A phenylalanine in a loop of the target, alkylmercury lyase, marks this binding site, with a leucine, a cysteine and a valine following along the same stretch of chain. An 88-residue minibinder lays two helices against this surface, which is made mostly of loops.

Target sequence: MEITIQSFDGCPNRDLLEQRLAQALNSCGGDVTIAHHSVETPEDAARVGFRGSPTVLIDGVDPFAEGHAFVGLACRVYRTADGPSGSPSVAQLRAAIKDATTGQGEGSAL

Starting binder sequence: SEEAKRLARIKALNYFGSQVMNSIMPILSEEELDEVRRLTNELIIKGADVDEVVKALKELLDNEEAIKKVEALRAEGKKLFEEYLAKQ

Modelled complex:
Amino acid sequence: MEITIQSFDGCPNRDLLEQRLAQALNSCGGDVTIAHHSVETPEDAARVGFRGSPTVLIDGVDPFAEGHAFVGLACRVYRTADGPSGSPSVAQLRAAIKDATTGQGEGSAL
Amino acid sequence: SEEAKRLARIKALNYFGSQVMNSIMPILSEEELDEVRRLTNELIIKGADVDEVVKALKELLDNEEAIKKVEALRAEGKKLFEEYLAKQ
């Protein structure tokens, strides 16, 4: 499993995401690689479809993408059980990791 | 160089925009926050400064508490913006 964190430099919520992700992965039994990609300009944001800082991708898929797709340089807002946050909750991250792990059966071969 | 100055402006505004969003996130609706994100992105593309961003956000927002929070961040935002440009 590869997890990519997309962010712009100086985003305070990148650290929050990293802390929550580390806690969520503490219950993960598999091998996980974490990569960081900086998105610093509007051109880079357009090129990669950046939904705001920070974004987490699991095996290249954004598990928190909604039908209303913003693309650009902005702070991303996540809906959590405790209200709006700059990062998914630990519970949301655990659920997304579990879904990616269980969804990797025969149906994910393309 | 002019590209280095452009990148410094963008970096300073990304930081400033993050501070604004974190401050107003608890008190605005999702729709209002989406409008703030879209406006901030537009202003970054146009090459705005902190004063222009604050002016535009105060015109966008109807929430007095959010307007006060945005205004409270202006001075530090301007200081950082100037510091980022001075390094170029």
């Amino acid at each position: 499993m590869e997890i990519t964190i997309q962010s712009f430099d100086g985003c305070p919520n990148r650290d929050l995401l990293e802390q929550r992700l580390a806690q969520a992965l503490n219950s993960c039994g598999g091998d996980v690689t974490i990569a960081h990609h900086s998105v610093e300009t509007p051109e880079d944001a357009a090129r990669v479809g950046f939904r705001g800082s920070p974004t987490v991708l699991i095996d290249g898929v954004d598990p928190f993408a909604e039908g209303h797709a913003f693309v650009g340089l902005a702070c991303r807002v996540y809906r959590t059980a405790d209200g709006p946050s700059g990062s998914p909750s630990v519970a949301q991250l655990r659920a997304a990791i579990k879904d990616a792990t269980t969804g990797q059966g025969e149906g994910s071969a393309l | 160089s002019e590209e280095a100055k452009r990148l410094a402006r963008i970096k300073a505004l990304n930081y400033f925009g993050s501070q604004v969003m974190n401050s107003i996130m608890p008190i605005l609706s999702e729709e209002e926050l989406d409008e703030v994100r879209r406006l901030t992105n537009e202003l970054i593309i146009k090459g705005a400064d902190v004063d222009e961003v604050v002016k535009a956000l105060k015109e966008l927002l109807d929430n007095e508490e959010a307007i006060k929070k945005v205004e409270a961040l202006r001075a530090e935002g301007k200081k950082l913006f100037e510091e980022y440009l001075a390094k170029q």

Every structure and outcome here is a computed prediction, and none is measured at the bench.

At the start, binder helix 2 runs past that phenylalanine, the target's Phe70, and meets target Leu73, Val77 and Arg79. Helix 1 crosses target Phe8, Pro12 and Asn13 and continues to Cys75 and Pro84. This design is the current lead until an edit improves on it.

## Trial 1: Ser18

Phenylalanine in place of Ser18, on binder helix 1, leaves predicted affinity about level. The serine rests against target Pro12, while the ring also reaches Cys11, Ser53, Ala74 and Cys75. Elsewhere, helix 1 gains contacts and helix 2 loses some with target Gly72 and Ala74, so the changes may cancel. The current lead keeps serine.

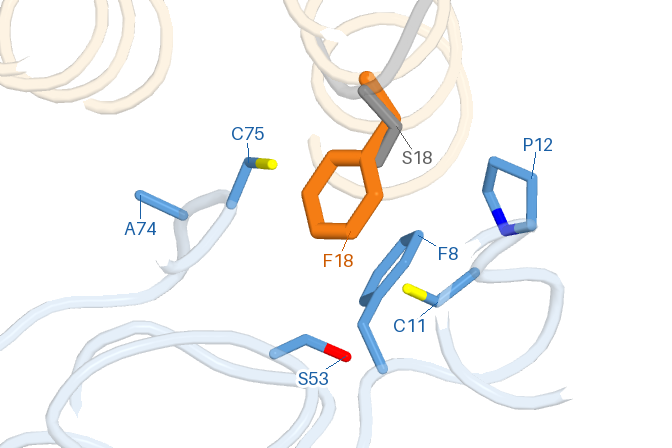
Phenylalanine (orange) in place of binder Ser18 (gray), with target residues including Cys11, Pro12 and Cys75 in blue. Each close-up shows one of several predicted models, with close polar atoms joined by dashes; the text follows the consensus of the predictions, so the two can differ.

## Trial 2: Asn22

With leucine in place of Asn22 on helix 1, predicted affinity falls. Leucine cannot make the amide's hydrogen bond to target Asn13 and lies against Val77, Pro84 and Ser85 instead. The binder shifts, gaining contacts near target Glu40 while its Asn14, Ser18 and Met21 each lose a partner. The hydrogen bond may help hold the helix in register, and asparagine stays.

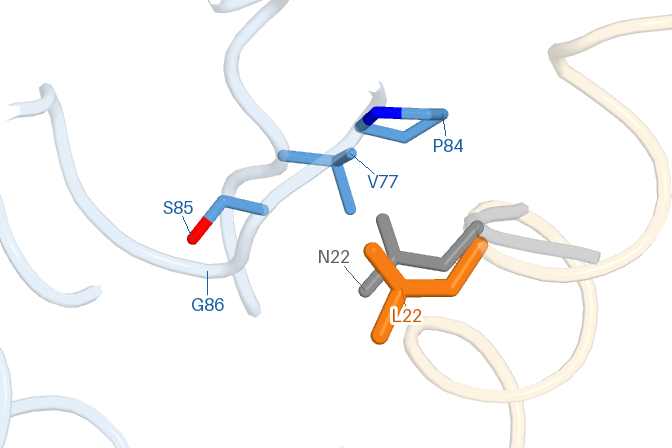
Leucine in place of binder Asn22 near target Val77, Pro84 and Ser85, with the old binder laid onto the new pose.

## Trial 3: Ser18 and Met21

Helix 1 takes tryptophan in place of Ser18 and phenylalanine in place of Met21, and predicted affinity falls. Tryptophan keeps target Pro12 and adds Cys75, while phenylalanine meets target Cys75 and Val77 as methionine does. However, binder Asn22 loses its hydrogen bond and binder Leu33 leaves target Val77. The rings may crowd the interface, though neither can be blamed alone. Both are dropped.

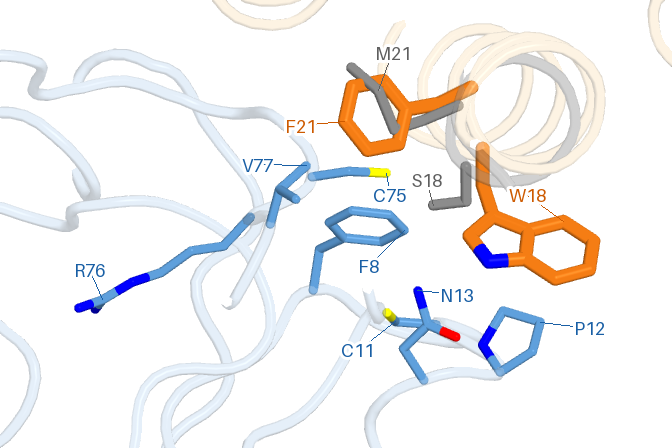
Tryptophan and phenylalanine in place of binder Ser18 and Met21, beside target Pro12, Cys75 and Val77.

## Trial 4: Gln19 and Arg38

Asparagine in place of Gln19 and lysine in place of Arg38 make little difference to predicted affinity. On helix 1, glutamine only grazes target Pro12, and the shorter asparagine has no lasting partner. On helix 2, lysine stays against target Phe70 but lacks arginine's hydrogen bond to His68, which suggests that bond is dispensable. Neither edit is kept.

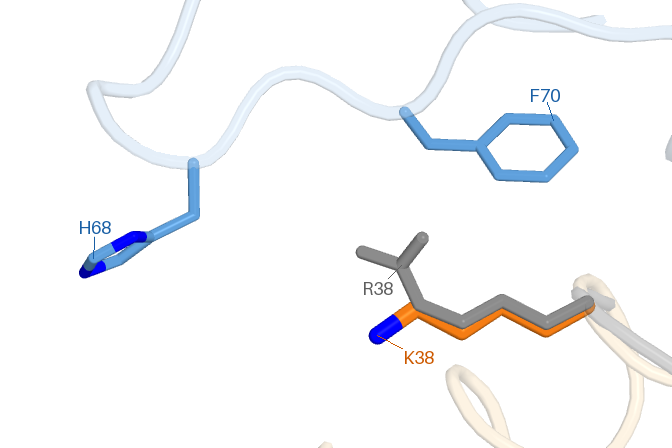
Lysine in place of binder Arg38, with target His68 and Phe70.

## Trial 5: Met25 and Asp34

The edits are isoleucine in place of Met25 and leucine in place of Asp34; predicted affinity holds steady. On helix 1, isoleucine retains target Pro84 and Ser85 but gives up Val77 and Gly86. On helix 2, leucine trades a faint touch on target His68 for contact with Leu110, and binder Arg38 comes off target Phe70. Gains and losses may balance, and the current lead stands.

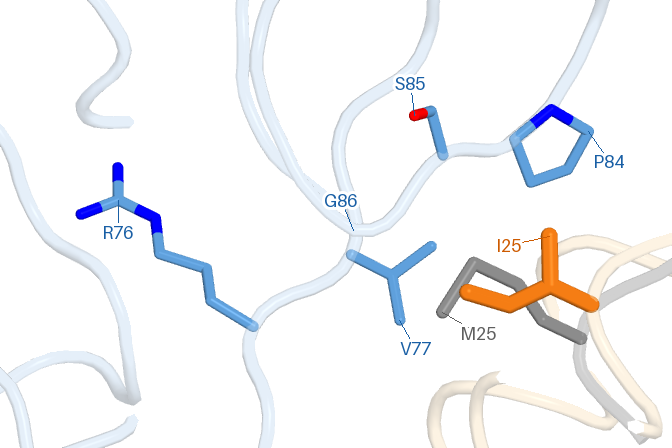
Isoleucine in place of binder Met25, near target Val77, Pro84, Ser85 and Gly86.

## Trial 6: Ser18

Alanine in place of Ser18 gives much the same predicted affinity. Its methyl group keeps target Pro12 and picks up Phe8. Since serine, alanine and phenylalanine fare alike, neither the hydroxyl nor extra bulk seems decisive at this helix 1 position. Serine remains.

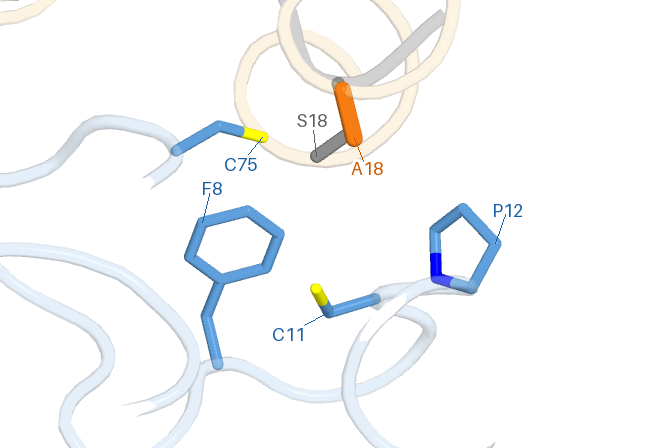
Alanine in place of binder Ser18, among target Phe8, Cys11, Pro12 and Cys75.

## Trial 7: Leu33

With methionine in place of Leu33 on helix 2, predicted affinity is essentially unchanged. Both side chains lean on target Val77, and a valine's nonpolar surface apparently accepts either medium-sized hydrophobic partner. The current lead keeps leucine.

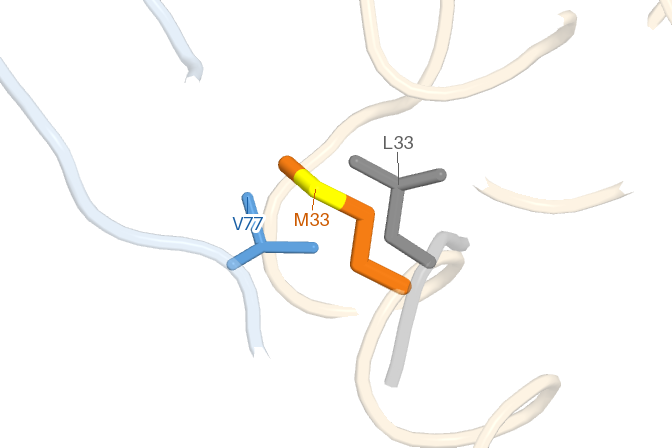
Methionine in place of binder Leu33, beside target Val77.

## Trial 8: Asn41

Serine goes in place of Asn41 on helix 2, and predicted affinity rises. Asparagine lies against target Phe70 and Gly72 and hydrogen-bonds to the backbone of Leu73; serine keeps just the hydrogen bond. Binder Asn14 now reaches target Leu73, while binder Arg37 loses target Ala74. A shorter polar side chain may let the loop settle closer without giving up the bond. This design becomes the current lead.

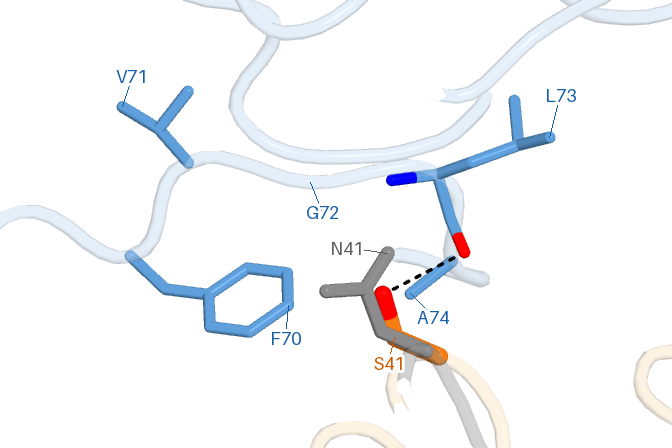
Serine in place of binder Asn41, along the target loop from Phe70 to Ala74.

## Trial 9: Arg38

Proline in place of Arg38 makes predicted affinity fall. In the current lead the arginine simply rests on target Phe70, and proline does too, so the contacts do not explain the result. Proline lacks a backbone amide hydrogen and plausibly distorts helix 2. The edit is set aside.

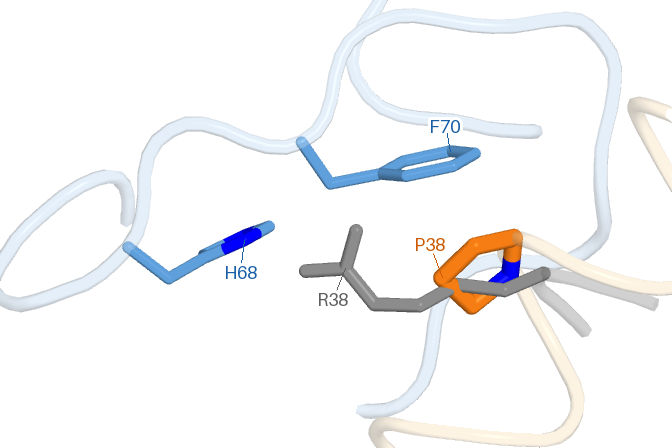
Proline in place of binder Arg38, with target His68 and Phe70.

## Trial 10: Met21 and Asn22

When helix 1 carries phenylalanine in place of Met21 and threonine in place of Asn22, predicted affinity falls. The ring keeps methionine's target partners, Cys75 and Val77. Threonine only brushes target Pro12 and Asn13, losing the hydrogen bond, and binder Ser18 parts from that proline. The same bond disappears in trials 2 and 3, making it a plausible cause, although the paired edits cannot be separated. Neither carries forward.

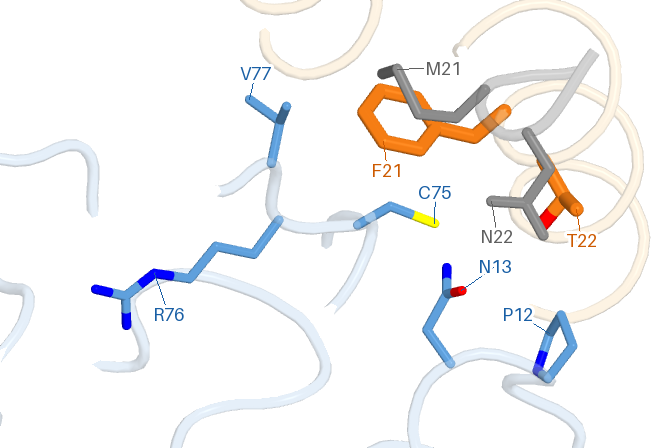
Phenylalanine and threonine in place of binder Met21 and Asn22, near target Pro12, Asn13, Cys75 and Val77.

## Trial 11: Asn14

With phenylalanine in place of Asn14 on helix 1, predicted affinity falls. Asparagine sits against target Phe8 and Leu73. The ring keeps both and adds Ala74 and Cys75, while binder Tyr15 gains target Pro12. The added contacts do not account for a loss; perhaps the ring is too bulky to sit comfortably between these loops. Asparagine stays.

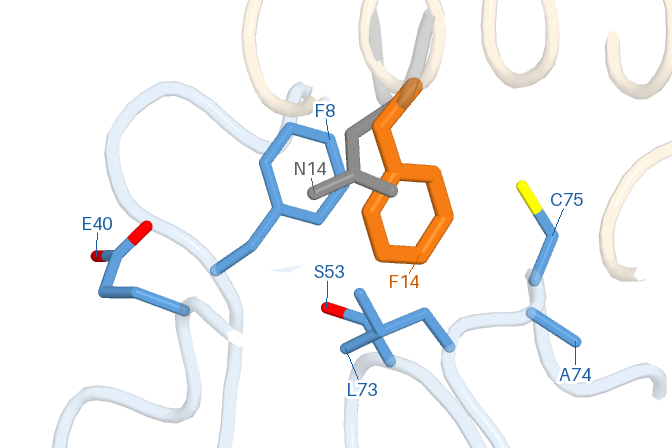
Phenylalanine in place of binder Asn14, among target Phe8, Leu73, Ala74 and Cys75.

## Trial 12: Met21

Glycine in place of Met21 brings a fall in predicted affinity. Methionine covers target Cys75 and Val77, whereas glycine hardly reaches the cysteine. Other contacts rearrange, with gains at target Gly10, Leu73 and Ala74 and losses at Pro84 and Gly86. Removing the side chain probably leaves a nonpolar patch uncovered, and glycine may also loosen helix 1. The current lead keeps methionine.

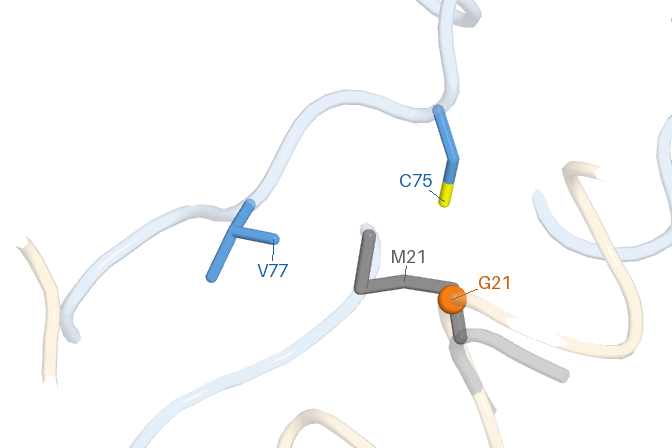
Glycine in place of binder Met21, with target Cys75 and Val77.

## Trial 13: Asn14

The edit is tyrosine in place of Asn14, and predicted affinity falls. Tyrosine retains target Phe8 and Leu73, adds Ala74 and hydrogen-bonds to its backbone. Helix 1 also gains contacts with target Thr41 and Pro42. As with phenylalanine, a richer set of contacts accompanies a poorer result, suggesting that an aromatic ring fits badly here even with a polar tip. The edit is dropped.

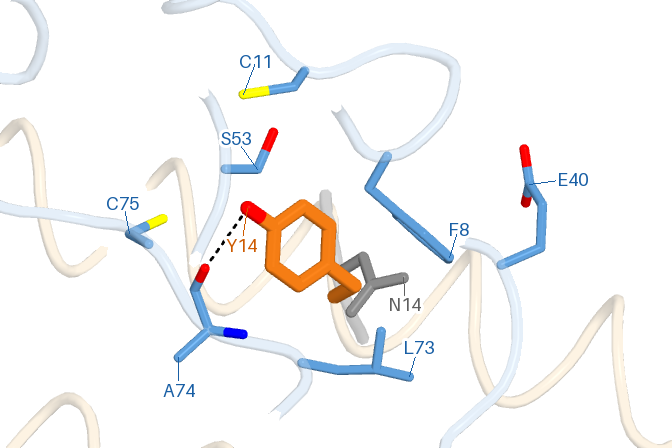
Tyrosine in place of binder Asn14, among target Phe8, Leu73, Ala74 and Cys75.

## Trial 14: Asn14 and Ser41

With aspartate in place of Asn14 and threonine in place of Ser41, predicted affinity falls steeply. Aspartate still meets target Phe8 and Leu73, but puts a charge beside their nonpolar side chains. Threonine loses the backbone hydrogen bond to target Leu73 and only skims the loop. Binder Leu33 and Arg38 also come away from target Val77 and Phe70, respectively. The charge, threonine's extra methyl group or both could be responsible, and neither edit is kept.

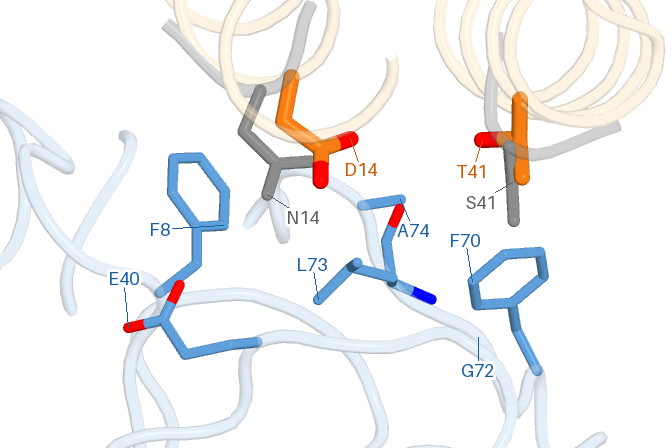
Aspartate and threonine in place of binder Asn14 and Ser41, near target Phe8, Phe70, Leu73 and Ala74.

## Trial 15: Glu30 and Ile44

Helix 2 takes phenylalanine in place of Glu30 and lysine in place of Ile44, and predicted affinity rises. The ring gives up glutamate's salt bridge to target Arg79 but spreads over Val77, Tyr78 and Arg79, while binder Glu31 takes over the bridge. Isoleucine in the current lead only grazes target Pro42 and Leu73; lysine lies along that leucine and hydrogen-bonds to its backbone. Binder Ile10 also gains target Pro42. Either edit could supply the benefit, and both pass into the current lead.

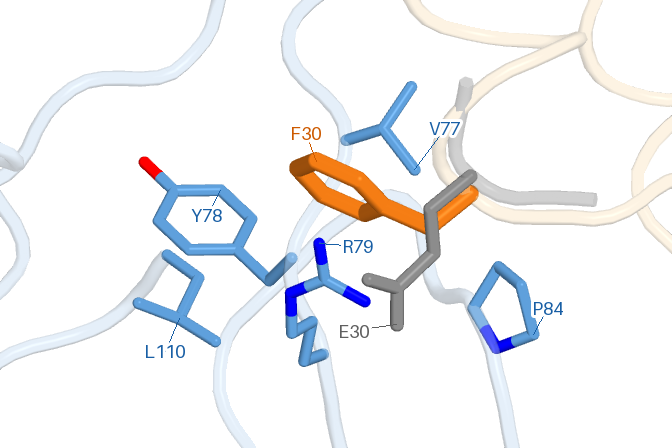
Phenylalanine in place of binder Glu30, beside target Val77, Tyr78 and Arg79.

## Trial 16: Glu35

Alanine in place of Glu35 leaves predicted affinity about where it is. Neither side chain has a lasting target partner at this helix 2 position, which likely explains the indifference. Elsewhere, binder Tyr15 gains target Asp9 and binder Ser41 loses a contact with target Phe70. Glutamate remains.

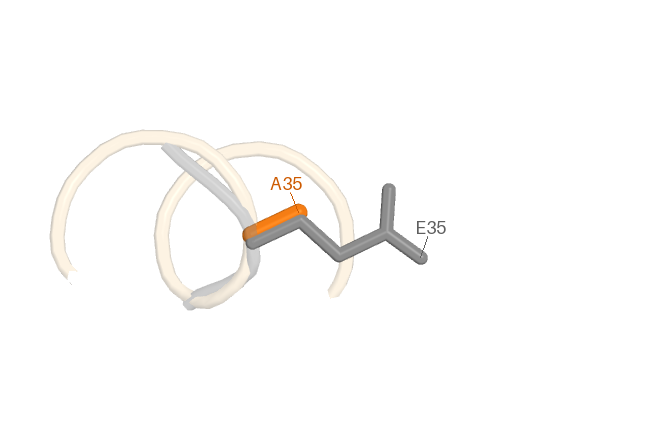
Alanine in place of binder Glu35, with no target residue close enough to be drawn.

## Trial 17: Arg38

With methionine in place of Arg38 on helix 2, predicted affinity stays level. Both residues rest against target Phe70. Together with the lysine and proline results, this suggests that a long, helix-compatible side chain serves here whether charged or not. The current lead keeps arginine.

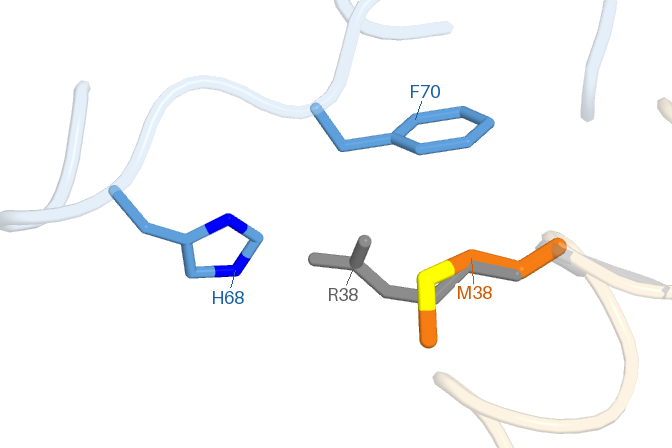
Methionine in place of binder Arg38, with target His68 and Phe70.

## The resulting design

The best design is the one from trial 15, with serine in place of Asn41, phenylalanine in place of Glu30 and lysine in place of Ile44. Its predicted affinity is far above that of the start, and its interface is modelled with confidence.

Final binder sequence: SEEAKRLARIKALNYFGSQVMNSIMPILSFEELDEVRRLTSELKIKGADVDEVVKALKELLDNEEAIKKVEALRAEGKKLFEEYLAKQ

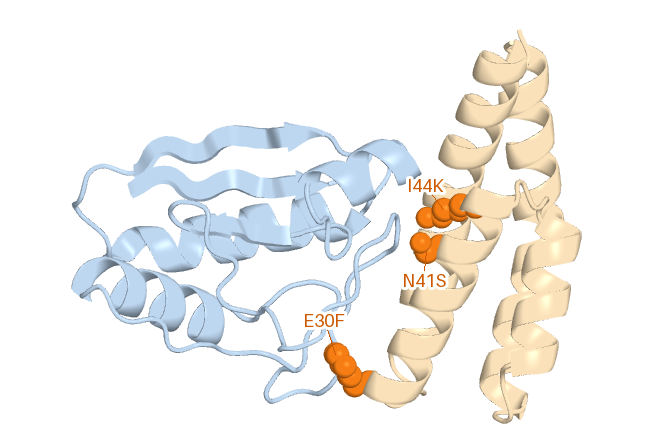
The whole final complex, with the target pale blue, the binder pale orange and the side chains that differ from the start as orange spheres.

## What this target wants

On binder helix 2, the predictions favor hydrogen bonds to the backbone of target Leu73, from a small serine at position 41 and a long lysine at 44. They also favor phenylalanine at 30 over target Val77 to Arg79, with binder Glu31 supplying the salt bridge, though the edits at 30 and 44 are supported only as a pair. Binder position 33 accepts leucine or methionine against target Val77, and 38 accepts a long, flexible side chain against target Phe70. Binder Arg37, never edited, hydrogen-bonds to the backbone of target Arg51 and Cys75 in the final model.

On helix 1, the predictions favor the starting residues: a compact, neutral Asn14 against target Phe8 and Leu73, a flexible nonpolar Met21 over target Cys75, and Asn22 bonded to target Asn13. Binder position 18 tolerates serine, alanine or phenylalanine.

The binder edits to avoid are aromatic rings at 14, glycine at 21, proline at 38 and those that cost Asn22 its hydrogen bond. Phenylalanine at 21, aspartate at 14 and threonine at 41 are suspect, but appear only in paired edits. Against these loops, the predictions favor well-placed hydrogen bonds and side chains that fit, and added contact alone is no assurance of a gain.